A binder for this site on a Roadblock/LAMTOR2 domain-containing protein from Paraburkholderia faces a mixed surface. Its helices and strands present hydrophobic side chains beside charged and polar ones. Burying the first kind is usually favorable, while burying the second costs hydrogen bonds to water that need replacing.

The target sequence: MTDDHNLAGDRAEQVPESLQTLAAYLERSLDAATSVVMMRHTTEVCTVYLGDPEGSREDLKQIGAISASLANGVLESTSSGVNLMQIRGQAYRFARSFTQVDGMAAVVFSTE

The starting antibody Fv: VH: QVQLVQSGAEVKKPGSSVKVSCKASGYTFSDYAISWVRQAPGQGLEYLGYILVKYGDTNYNEKFKGRVTITADKSTSTAYMELSSLRSEDTAVYYCARSDYWFFYIDSPDVWGQGTMVTVSS VL: DVVMTQSPLSLPVTLGQPASISCRSSQSLLDSNGNNYLNWFQQRPGQSPRRLIYKGSNRDSGVPDRFSGSGSGTDFTLKISRVEAEDVGVYYCMQSIKDLHTFGQGTKLEIK

All structures and binding effects here are model predictions, and experiments might show something different. Binder residues are marked VH or VL and numbered sequentially along each chain; unmarked residues belong to the target.

## Candidate 1

Q: A colleague expects VH Tyr55→Ala with VH Phe103→Ser to bind more poorly than the starting design. Does the prediction agree?

A: Yes, predicted binding is weaker. In the starting design, VH Tyr55 in CDR-H2 rests against Leu75 and hydrogen-bonds to Glu76, while VH Phe103 in CDR-H3 covers Cys46, Ala71 and Leu75. The variant cannot be placed reliably, but two small side chains probably leave this hydrophobic patch poorly covered.

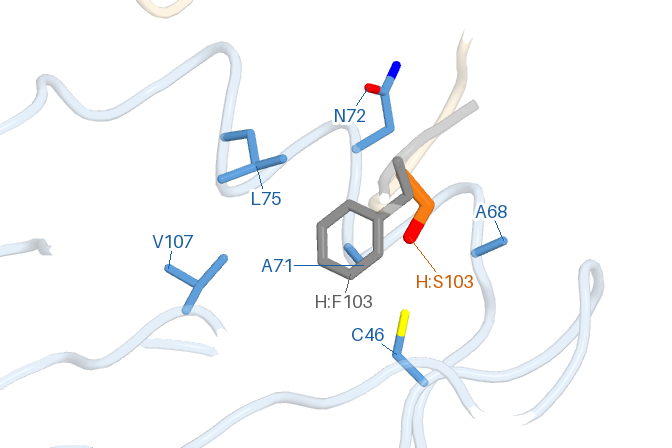
VH Phe103→Ser, with the old side chain gray and the new one orange, near target Cys46, Ala71 and Leu75 in blue. Here and below, any dashes link polar atoms that lie close in one sampled model; a bond that most other predictions lack is treated as absent in the text.

## Candidate 2

Q: How would VL Asp31→Gln with VL Tyr37→Phe change the interaction?

A: It is predicted to weaken. Both CDR-L1 residues sit by Thr43 in a target loop, the aspartate grazing it and the tyrosine lying against it. With no dependable new pose, the contacts cannot say whether the longer amide or the missing hydroxyl matters.

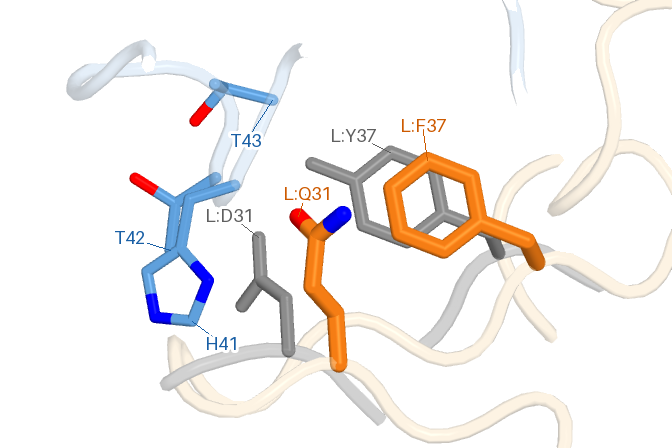
VL Asp31→Gln and VL Tyr37→Phe beside target His41, Thr42 and Thr43.

## Candidate 3

Q: Evaluate VH Tyr55→Ala with VH Phe104→Ile: better binder, worse or equivalent?

A: Worse, by prediction. VH Phe104 lies across the strand residues Phe98, Ala105, Ala106 and Val107. The new pose is uncertain. Isoleucine, branched close to its backbone, may fit poorly, though losing the VH Tyr55 ring could equally explain the result.

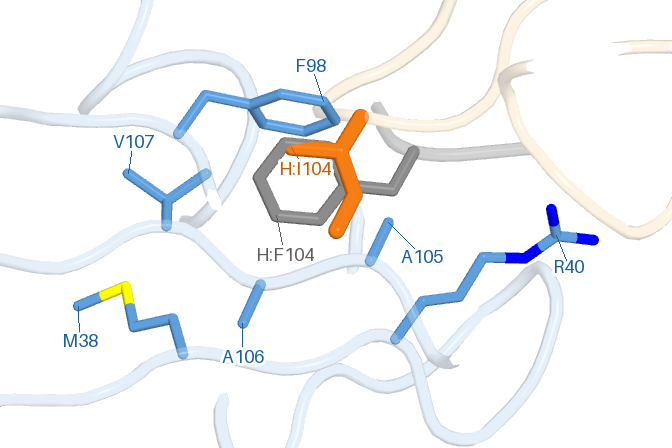
VH Phe104→Ile near target Phe98, Ala105, Ala106 and Val107.

## Candidate 4

Q: Would VL Asn33→Asp with VL Asp99→Asn count as affinity-maturing?

A: No, computed affinity erodes. VL Asn33 hydrogen-bonds to Thr43 and Glu44, and VL Asp99 in CDR-L3 touches Ala105. The edits preserve shape while relocating a negative charge, but no trustworthy pose shows why that hurts.

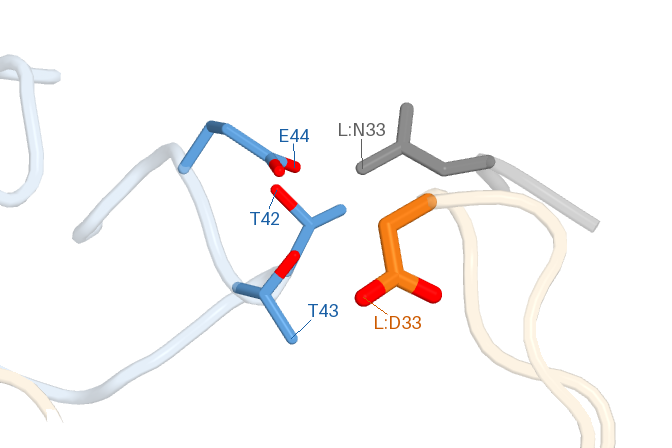
VL Asn33→Asp, laid onto the earlier design's pose, beside target Thr42, Thr43 and Glu44.

## Candidate 5

Q: Should VH Trp102→Phe with VL Asn33→Asp go into an affinity-maturation round?

A: Yes, predicted binding rises sharply, and both edits enter the current lead. The smaller ring keeps the helix contacts with Ala68 and Ser69 and adds Asn72. Its neighbor VH Phe103 gains a backbone hydrogen bond to Asn72 and reaches Val107. VL Asp33 still bonds to Thr43, while the salt bridge from VH Lys54 to Glu76 disappears.

Phenylalanine may let CDR-H3 settle closer to the helix. The VL edit also appears in the losing Candidate 4, but neither edit is tested alone.

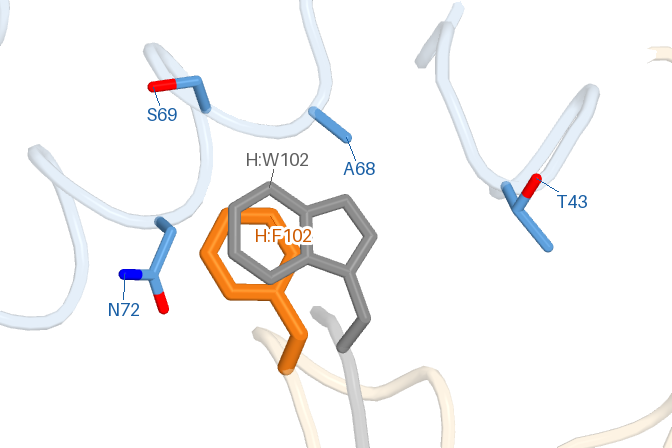
VH Trp102→Phe near target Ala68, Ser69 and Asn72.

## Candidate 6

Q: Is it true that VH Gly56→Asp with VL Ile97→Leu binds more poorly than the current lead?

A: Yes, as modelled. VH Asp56 makes a backbone hydrogen bond to Ser80, which glycine only brushes, and VL Leu97 preserves the backbone bond to Arg40. However, VH Phe102 loses Ala68 and Asn72, and VH Phe103 trades Val107 for Ala68. Disturbed CDR-H3 packing may outweigh the added bond.

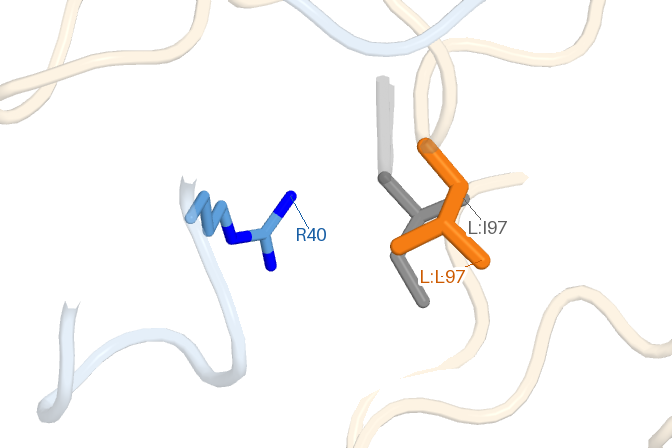
VL Ile97→Leu beside target Arg40.

## Candidate 7

Q: What would VH Asp57→Trp with VL Asp31→Leu do to the interaction?

A: It is predicted to weaken greatly. In the current lead, VH Asp57 forms a salt bridge with Arg96 and touches Phe98, while VL Asp31 now hydrogen-bonds to both the side chain and backbone of Thr43. No reliable pose emerges. Leucine's side chain cannot make those bonds, and tryptophan may be too bulky.

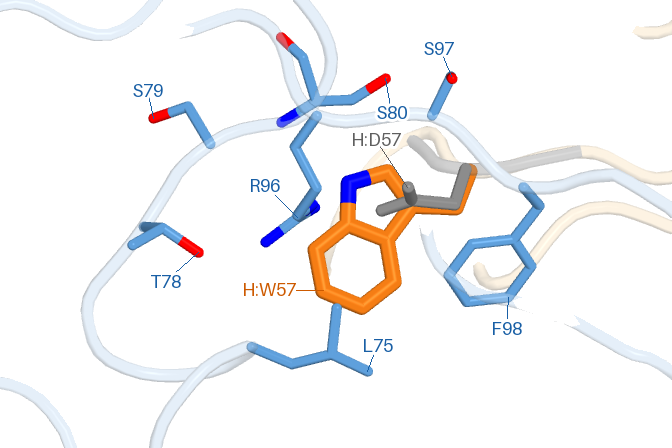
VH Asp57→Trp, laid onto the earlier design's pose, near target Ser80, Arg96 and Phe98.

## Candidate 8

Q: Is VH Phe103→Ile with VH Phe104→Asp better, worse or equivalent?

A: Predicted binding is far worse. Together these rings span the hydrophobic surface from helical Ala71 and Leu75 to Phe98 and Val107 on the strands. The variant's placement is unresolved, but shrinking one side chain and burying a charge with the other would plausibly be costly.

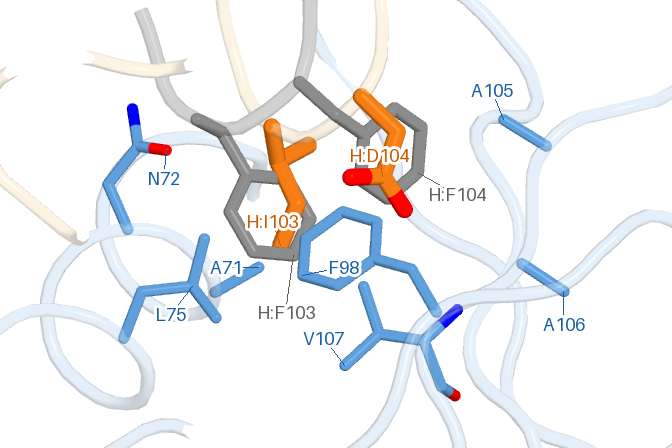
VH Phe103→Ile and VH Phe104→Asp near target Ala71, Leu75, Phe98 and Val107.

## Candidate 9

Q: Does VH Asp57→Tyr with VH Thr58→Ala mature affinity?

A: Yes, computed affinity improves, and both edits carry forward. The tyrosine gives up the Arg96 salt bridge, but lies against Phe98 and Ala105 and hydrogen-bonds to Q100's amide. VH position 58 makes little contact before or after. Covering the strands may be worth more than an exposed charge pair, although the alanine could also help by repositioning the loop.

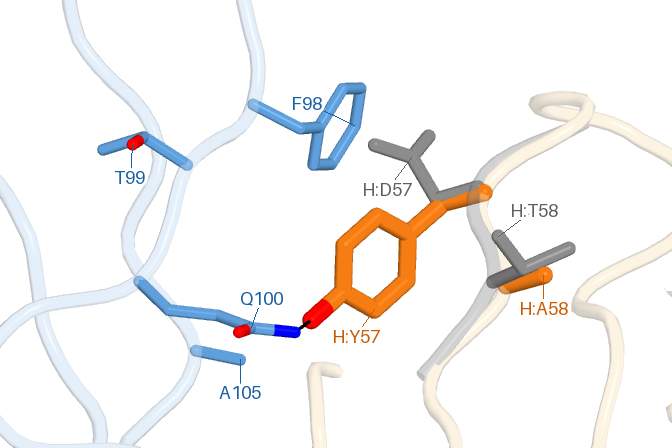
VH Asp57→Tyr and VH Thr58→Ala near target Phe98, Gln100 and Ala105, with the old binder laid onto the new pose.

## Candidate 10

Q: Do VL Asp31→Leu and VL Ser32→Gly belong in a maturation round?

A: No, they severely undermine predicted binding. VL Asp31 hydrogen-bonds to Thr43, and VL Ser32 to Thr42 and Glu44. Afterward, leucine has no lasting contact and glycine just skims Thr42. CDR-H3 gains some packing, apparently too little to repay the loss of this polar network.

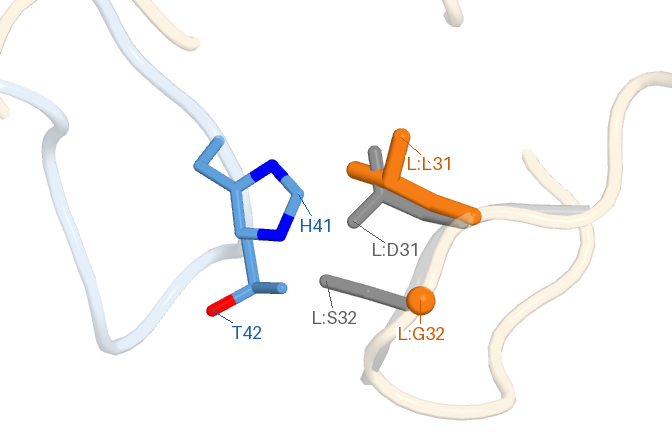
VL Asp31→Leu and VL Ser32→Gly near target His41 and Thr42, with the old binder laid onto the new pose.

## Candidate 11

Q: A colleague thinks VH Tyr55→Phe with VH Phe104→His binds more poorly than the current lead. Is that so?

A: Yes, by a wide predicted margin. VH Tyr55 contacts Leu75 and Phe98, and VH Phe104 covers Phe98, Ala105 and Ala106. The new pose is unreliable. Polar histidine may suit this greasy patch badly, and the lost tyrosine hydroxyl may matter too.

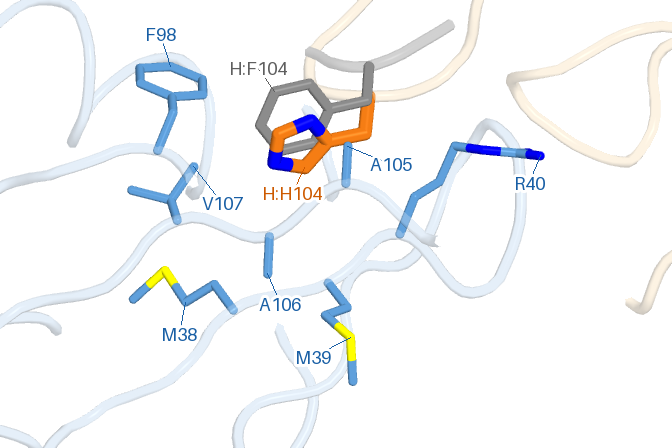
VH Phe104→His near target Arg40, Phe98 and Ala105.

## Candidate 12

Q: How would VH Tyr57→Ser with VL Asp99→Ile affect binding?

A: Modelled binding becomes much weaker. Serine keeps the Phe98 contact but loses Ala105 and the bond to Gln100. VL Ile99 engages Gln100, Gly103 and Ala105, far more than the aspartate does. Yet the binder shifts, and VH Phe102 loses Ser69 and Asn72, suggesting that the local gains come at the expense of overall fit.

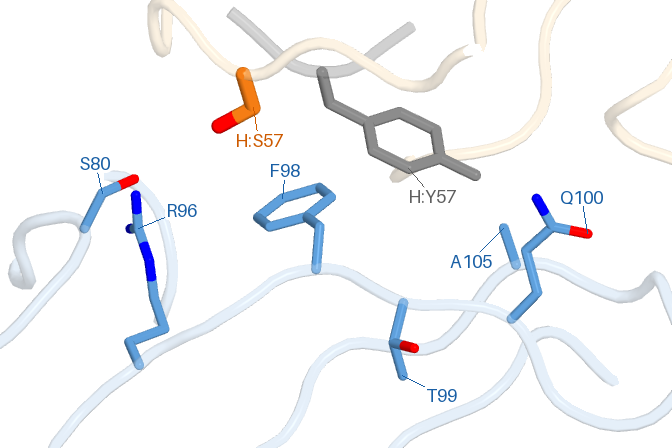
VH Tyr57→Ser near target Phe98, Gln100 and Ala105.

## Candidate 13

Q: How does VH Tyr55→Phe with VH Phe104→Tyr rate: better, worse or equivalent?

A: Far worse in predicted binding. One hydroxyl leaves the ring by Leu75, and another arrives where VH Phe104 meets Phe98, Ala105 and Ala106. It may lack room there, though no firm pose confirms this. Candidate 11 shares VH Tyr55→Phe, so that edit could underlie both losses.

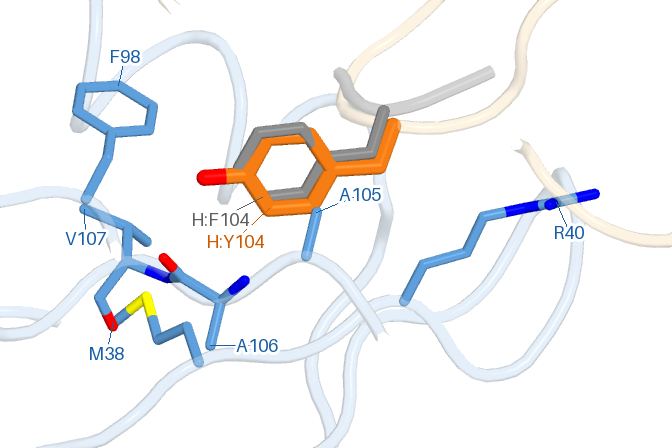
VH Phe104→Tyr near target Phe98, Ala105 and Ala106.

## Candidate 14

Q: Is VH Tyr57→Thr with VL Tyr37→Glu an affinity-maturing change?

A: No, expected affinity falls steeply. The edits remove one ring from Phe98 and Ala105 and another from Thr43. The variant has no settled pose, but threonine probably covers less surface, and glutamate adds charge to an already acidic CDR-L1 facing Glu44.

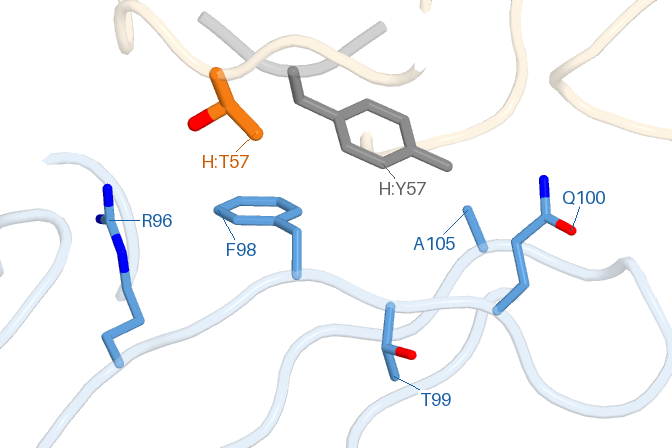
VH Tyr57→Thr near target Phe98, Gln100 and Ala105.

## Candidate 15

Q: Should a maturation round include VH Tyr57→Phe with VH Phe104→Leu?

A: Yes, predicted binding improves, and both edits are kept. VH Phe57 loses the hydrogen bond to Gln100 but lies along Phe98, Thr99, Gln100 and Ala105, while VH Ala58 gains a backbone bond to Gln100. VH Leu104 retains Phe98 and Ala105, so an aromatic ring seems dispensable there. How much each edit contributes is unknown.

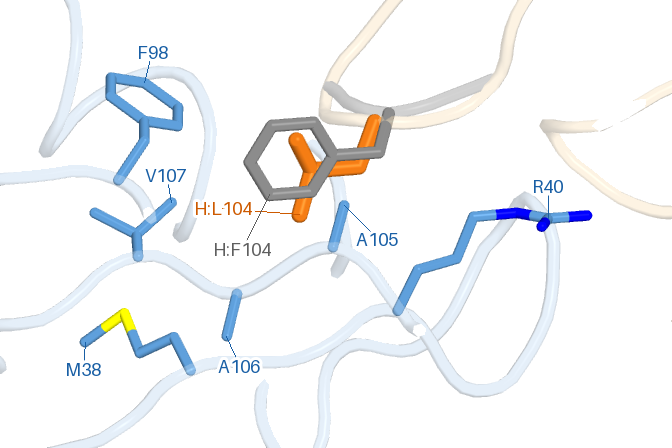
VH Phe104→Leu near target Phe98, Ala105 and Val107.

## The resulting design

Candidate 15 is the best overall, with predicted binding far better than the start. It carries VH Asp57→Phe, VH Thr58→Ala, VH Trp102→Phe, VH Phe104→Leu and VL Asn33→Asp.

Its sequence: VH: QVQLVQSGAEVKKPGSSVKVSCKASGYTFSDYAISWVRQAPGQGLEYLGYILVKYGFANYNEKFKGRVTITADKSTSTAYMELSSLRSEDTAVYYCARSDYFFLYIDSPDVWGQGTMVTVSS VL: DVVMTQSPLSLPVTLGQPASISCRSSQSLLDSDGNNYLNWFQQRPGQSPRRLIYKGSNRDSGVPDRFSGSGSGTDFTLKISRVEAEDVGVYYCMQSIKDLHTFGQGTKLEIK

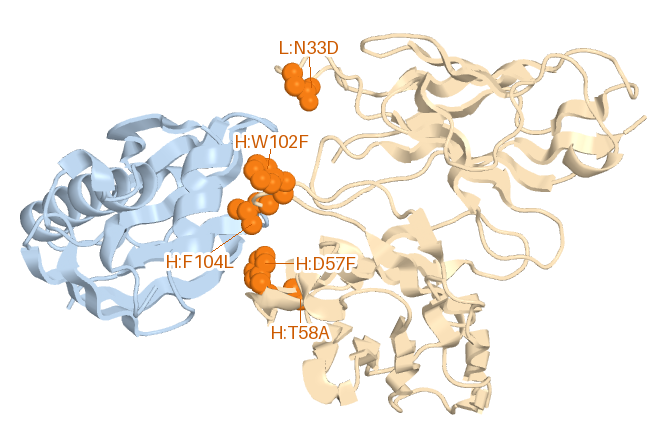
The final complex, with the target pale blue, the binder pale orange and side chains that differ from the start as orange spheres.

## What this target wants

The predictions favor hydrophobic coverage from VH. Phenylalanines at VH 102 and 103 meet the helix from Ala68 to Leu75. Around Phe98 on the strands, the preferred set is tyrosine at VH 55, phenylalanine or tyrosine at VH 57, and leucine or phenylalanine at VH 104.

From VL, they favor short hydrogen-bonding side chains against the loop from Thr42 to Glu44. VL Asp31, VL Ser32 and VL Asp33 supply them, backed by the ring of VL Tyr37.

Because the edits come in pairs, rules for single positions remain inferences. Still, the predictions argue against shrinking VH 55 or 103, replacing the VH 57 ring with a small side chain, putting polar groups at VH 104, and stripping CDR-L1 of its hydrogen bonds.